User: The target is a YrhB family protein from Comamonadaceae.

Target sequence: MIDYIEALRIAENYVQHLAEVANDDFQIILEDTKEVEKGWLFFFNTSEFIKSGNQLYALAGNGPFLVRRNADVCQLPSSPDWKEVLDIID

Starting binder: MSAKEKVKKVVKKMSKEALIDVAEEAEDLYDEIIENLDNIDYQNMTIKGHLLVIIAVAGIEEGIEELKEKFKKMSRKELVDELDDLIEAFFSR

All structures and binding effects here are model predictions, not experimental findings.

For the first round, would swapping the starting design for M45L+I47R improve predicted binding?

Model: No, it is a large setback. Originally, binder loop residue Met45 makes a backbone hydrogen bond with target Ala60, while Ile47, in the third helix, rests against target Leu56 and Ala60. The variant cannot be placed reliably, though a long, charged arginine plausibly suits that nonpolar patch poorly.

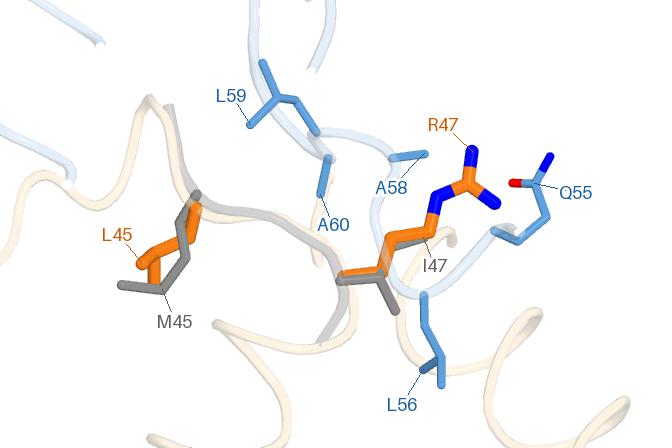
M45L+I47R overlaid on the earlier pose, with old side chains gray, new ones orange, and target residues, including Leu56 and Ala60, blue. Throughout, dashed lines are the polar contacts of just the one model drawn; the text follows the consensus of the predictions, so the two can differ.

User: Does Q43M+I47K make the modelled association less stable?

Model: Yes, it becomes less stable. In the binder's loop, Met43 keeps glutamine's contacts with target Asn62 and Gln75 but cannot supply its hydrogen bond to the Leu76 backbone. Binder Lys47 adds a bond to target Gln55, yet brings charge beside Leu56. Either replacement could be responsible.

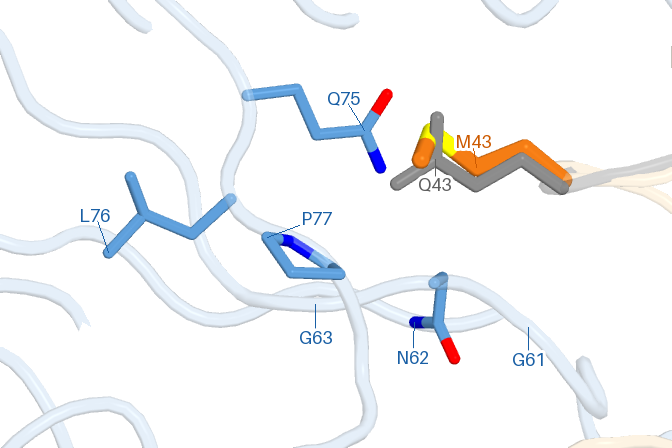
Q43M near target Asn62, Gln75 and Leu76.

User: Would N44D+K48M be worth keeping for predicted binding?

Model: Not especially; it barely changes. Binder Asp44 trades asparagine's hydrogen bond to target Gln75 for contact with target Phe44, and Met48 holds target Leu56 as lysine does. Binder Gln43 loses its contacts while Met1 gains bonds to target Ser78, so gains and losses may cancel. The starting sequence remains the working design.

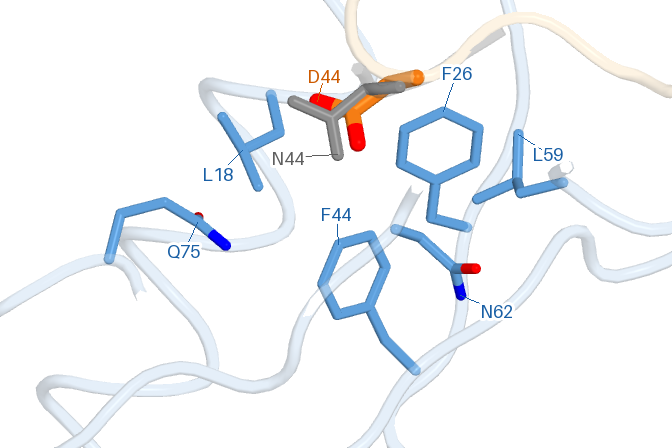
N44D near target Phe26, Phe44 and Gln75.

User: Would moving to T46D+L51F improve the design's predicted binding?

Model: No, it is a major step back. Binder Thr46 normally nestles against target Tyr57 and Ala58, and Leu51 only grazes Leu56. Added charge at the first position or bulk at the second might disrupt the fit, but there is no trustworthy pose to check.

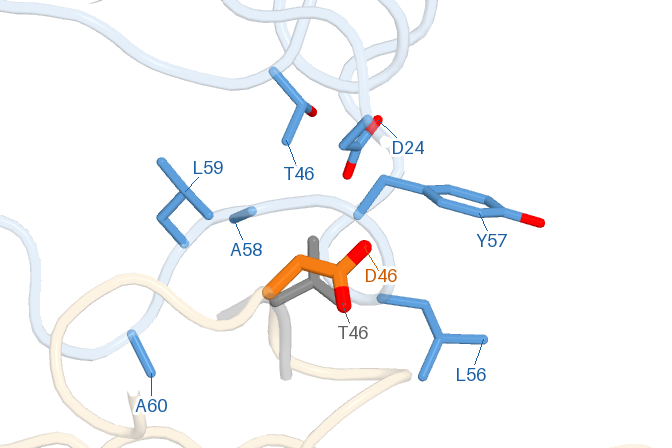
T46D overlaid on the earlier pose, near target Tyr57 and Ala58.

User: Does M45Q+K48R destabilize the predicted complex?

Model: Yes, severely. In the working design, binder positions 45 and 48 form backbone hydrogen bonds with target Ala60 and Leu56. Making position 45 polar may unsettle the binder's loop, although the variant's placement is too uncertain to tell.

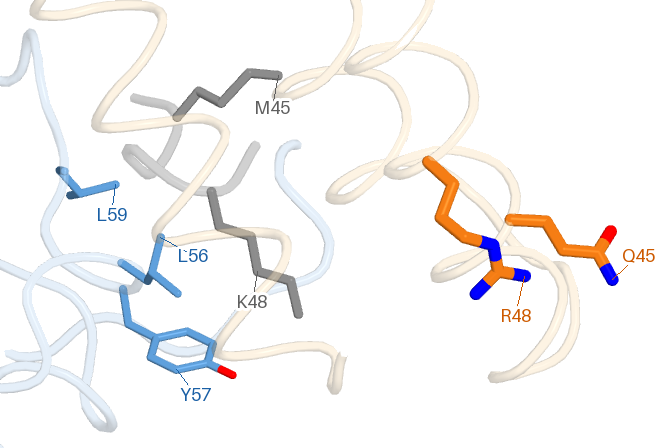
M45Q+K48R overlaid on the earlier pose, near target Leu56, Tyr57 and Leu59.

User: If V10S+I47T were adopted, would predicted binding benefit?

Model: No, it declines. In the binder's first helix, Ser10 retains little of valine's contact with target Gln55. Binder Thr47 adds hydrogen bonds to the target backbone at Gln55 and Ala58 but loses contact with Ala60. The new bonds apparently do not repay the lost nonpolar surface.

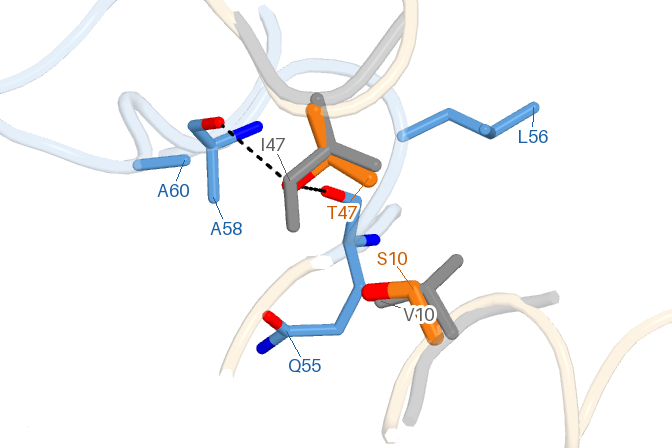
V10S+I47T near target Gln55, Leu56, Ala58 and Ala60.

User: Would M45Y+H50K be a predicted improvement on the working design?

Model: No, it is far worse. Binder Lys50 bonds to target Ala60, which histidine only brushes, but Tyr45 loses its backbone bond to that residue. Binder Gln43 also lets go of target Asn62 and Gln75, suggesting that the loop sits less well.

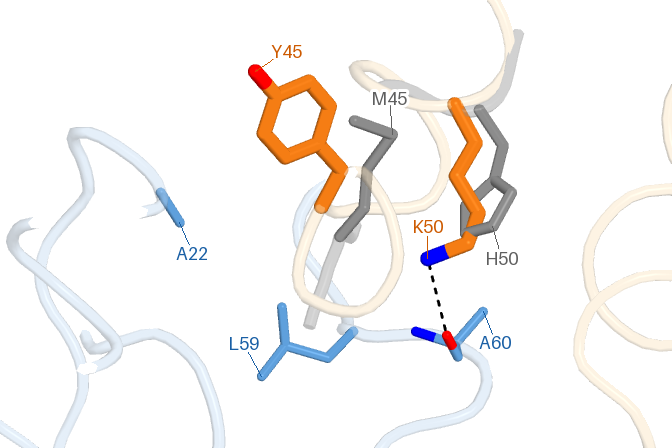
M45Y+H50K near target Ala22, Leu59 and Ala60.

User: Is the modelled association less stable with Q43P+K48R?

Model: Yes, it is weaker. Binder Pro43 gains target Gly61 but gives up glutamine's contacts with Gln75 and Leu76, and Val10 leaves target Gln55. Those losses may outweigh binder Arg48 reaching target Tyr57 as well as Leu56.

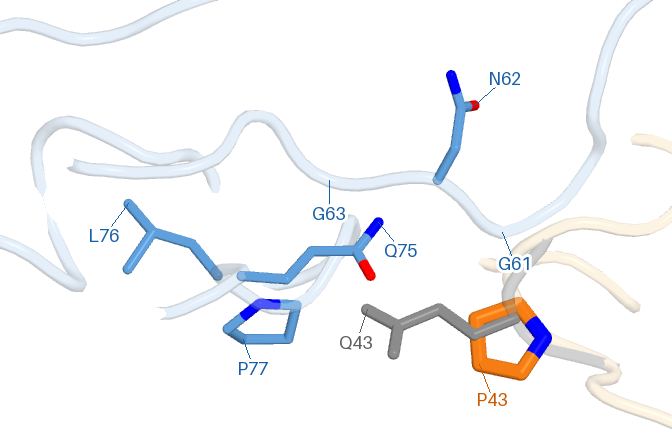
Q43P near target Gly61, Asn62, Gln75 and Leu76.

User: Is M14Y+T46F worth adopting for predicted binding?

Model: No, binding falls off. Binder Tyr14 keeps methionine's contact with target Leu56 and adds hydrogen bonds to Asn54 and Gln55. However, binder Phe46 touches target Tyr57 without Ala58, and Gln43 loses its contacts. The ring may be too bulky for threonine's place.

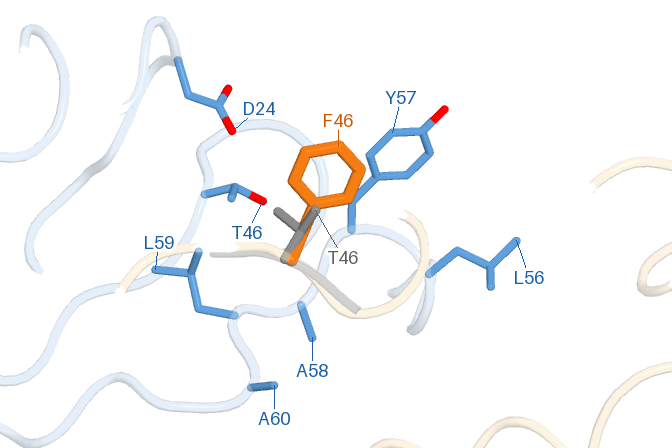
T46F near target Tyr57 and Ala58.

User: Would switching to L29K+I40L improve predicted binding?

Model: Yes, it is an improvement, and this becomes the working design. Neither binder position, 29 in the second helix or 40 in the loop, touches the target consistently before or after. Binder Ile47 gains target Gln55 while Asn44 loses Phe26, which does little to explain the gain.

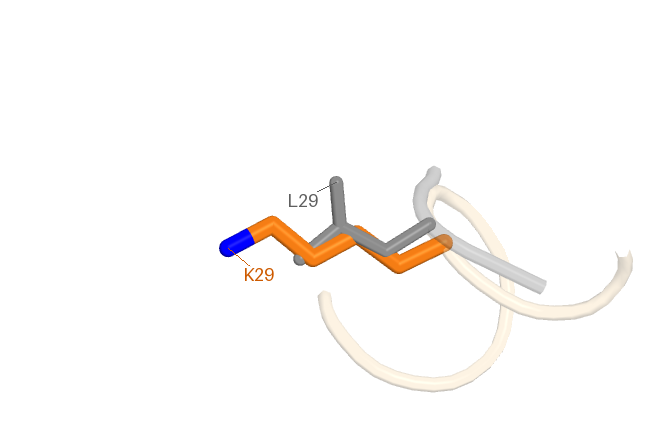
L29K, with no target residue close enough to draw.

User: Does M14L+Q43Y loosen the predicted association?

Model: Yes, it does. Binder Leu14 meets target Leu56 just as methionine does. Binder Tyr43 keeps the backbone bond with target Asn62 but loses Gln75 and Leu76, making it the likelier cause.

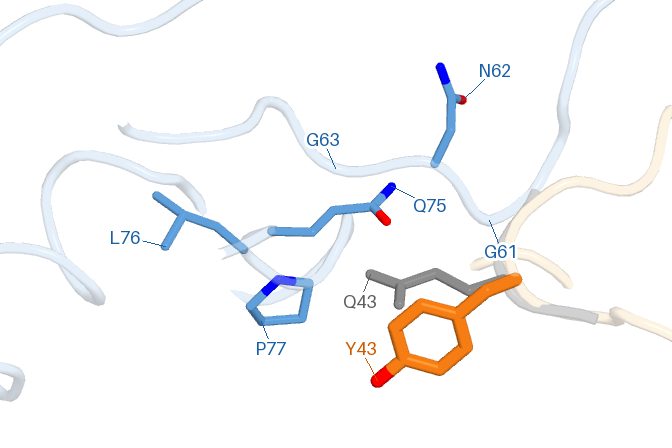
Q43Y near target Asn62, Gln75 and Leu76.

User: Would K6I+M45Y be worth keeping for modelled binding?

Model: No, binding declines sharply. Binder Ile6, in the first helix, still touches target Ala60 but lacks the amino group that lets lysine bond to its backbone. Binder Tyr45 keeps its backbone bond this time, and His50 gains one to target Ala60, so the contacts hardly account for so large a drop.

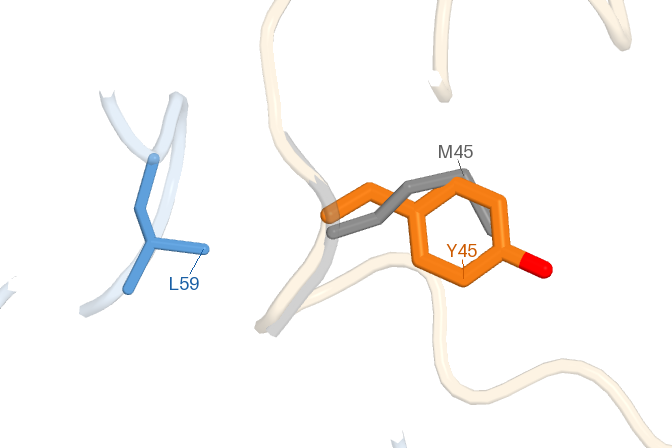
M45Y near target Leu59.

User: Would trading the working design for K6F+Q43Y improve predicted binding?

Model: No, it is a large setback. Binder Phe6 loses lysine's hydrogen bond to target Ala60, while Tyr43 loses Gln75 and Leu76 and only skims Asn62. Replacing both flexible polar side chains with rings probably removes useful anchors.

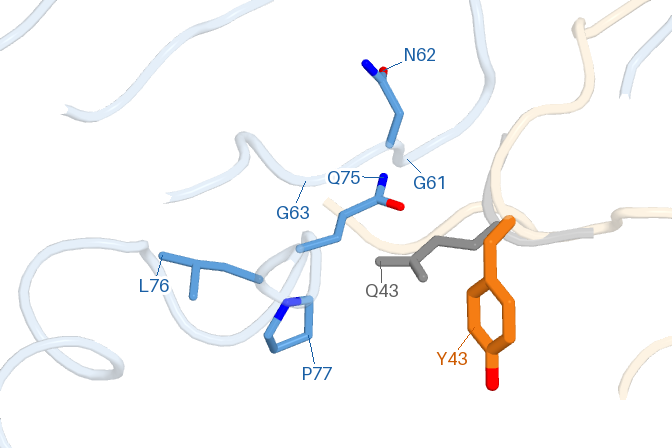
Q43Y beside target Asn62, Gln75 and Leu76.

User: Does M45L+I47V make the computed association less stable?

Model: No, it becomes more stable, and both replacements join the working design. Binder Leu45 keeps the backbone bond with target Ala60. The smaller Val47 gives up target Gln55 and Ala60 but retains Leu56 and the backbone bond with Ala58. Binder Met1 now bonds to target Ser78, and Lys6 moves its hydrogen bond from Ala60 to Gln55.

The binder may simply seat better, though neither replacement can be credited alone. Since M45L also appears in the first round, that setback more likely reflects Arg47.

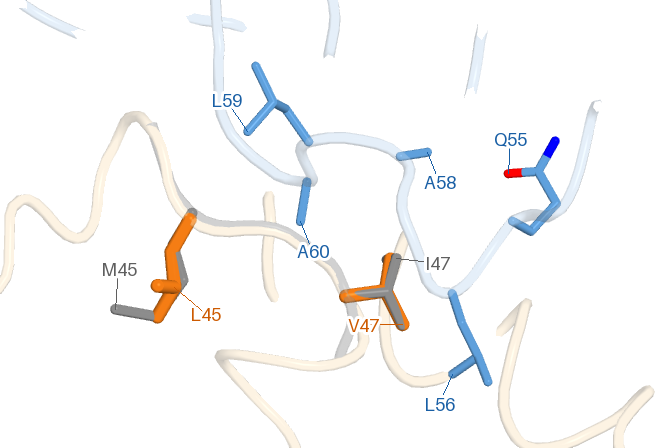
M45L+I47V near target Leu56, Ala58 and Ala60.

User: If D28E+K29G were adopted, would predicted binding gain anything?

Model: Not really; it stays about the same, so the pair is left out. Both positions lie in the binder's second helix, without lasting target contact in either version. Lys29 therefore seems dispensable.

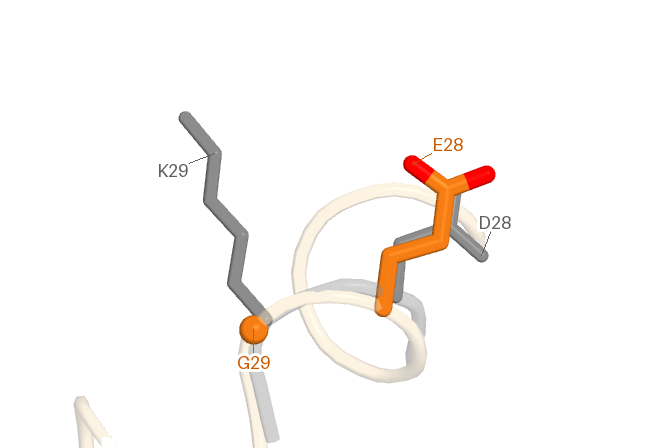
D28E+K29G, with no target residue close enough to draw.

User: Would M1T+V10I improve on the working design's predicted binding?

Model: No, it is a step back. Binder Thr1 loses methionine's bonds to target Ser78. Binder Ile10 still touches target Gln55, but Lys6 shifts its bond from there to the Leu59 backbone. The start of the binder may be less well anchored.

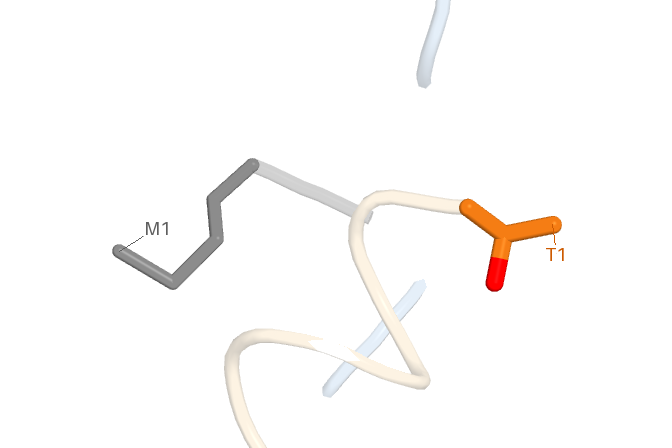
M1T, with the old binder overlaid on the new pose and no target residue close enough to draw.

User: Does D41S+V47L weaken the modelled association?

Model: Yes, greatly. Binder Ser41 loses aspartate's glancing contact with target Leu18 and Val21. Binder Leu47 adds contact with target Ala60 and a backbone bond with Leu56, but Met1 releases target Ser78 and Lys6 returns from Gln55 to Ala60. Leucine's different branching may shift the binder, though Ser41 could also contribute.

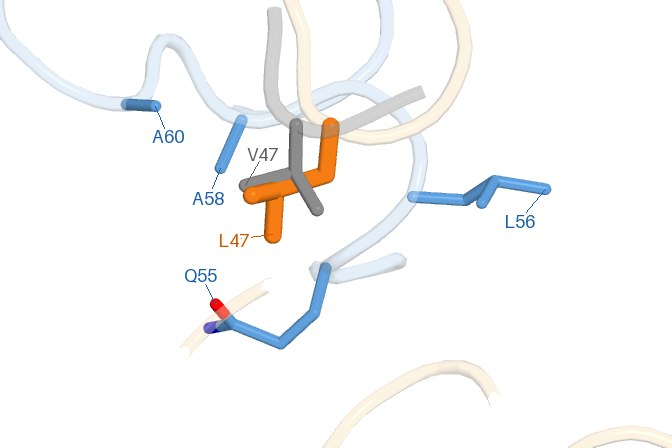
V47L near target Leu56, Ala58 and Ala60.

User: Would M1H+S2Y be worth keeping for predicted binding?

Model: No, binding declines. Binder Tyr2 leans on target Ala60, which serine scarcely reaches, but His1 loses the bonds to target Ser78. Those involve the binder's backbone, so methionine may help by positioning the chain end.

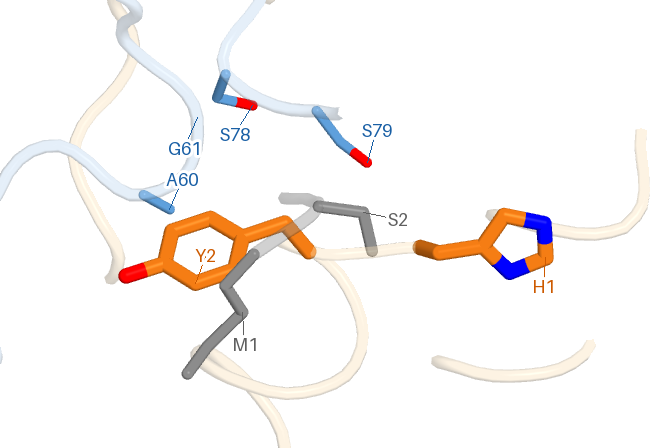
M1H+S2Y near target Ala60, Ser78 and Ser79.

User: Which design is best overall, and what does this target want from a binder?

Model: The best carries L29K+I40L+M45L+I47V. It is predicted to bind better than the start, with a confidently modelled interface.

Final binder: MSAKEKVKKVVKKMSKEALIDVAEEAEDKYDEIIENLDNLDYQNLTVKGHLLVIIAVAGIEEGIEELKEKFKKMSRKELVDELDDLIEAFFSR

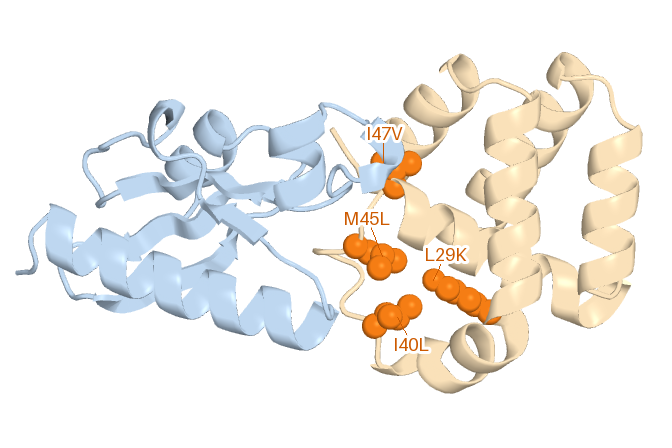
The final complex, with the target pale blue, the binder pale orange, and side chains that differ from the start as orange spheres.

The predictions favor a binder that follows the target's Gln55 to Asn62 stretch, with backbone hydrogen bonds from binder positions 43, 45, 47 and 48 to target Asn62, Ala60, Ala58 and Leu56, respectively. Because every round pairs two replacements, the side-chain preferences are inferences.

On the binder, they favor a compact, nonpolar valine at 47, leucine or methionine at 45, and a small threonine at 46. Glutamine suits 43, reaching target Gln75 and Leu76, although one variant loses those contacts at no net cost. Lysine at 6 offers a flexible hydrogen-bond donor, Met1 reaches target Ser78, and Val10 and Met14 cover target Gln55 and Leu56. Positions 44 and 48 tolerate at least aspartate and methionine together.

The predictions disfavor charged or polar residues at 47 and perhaps leucine there, glutamine or tyrosine at 45, charge or bulk at 46, nonpolar residues at 6, and replacing Gln43 or Met1. Extra contacts seldom help when the existing ones are disturbed.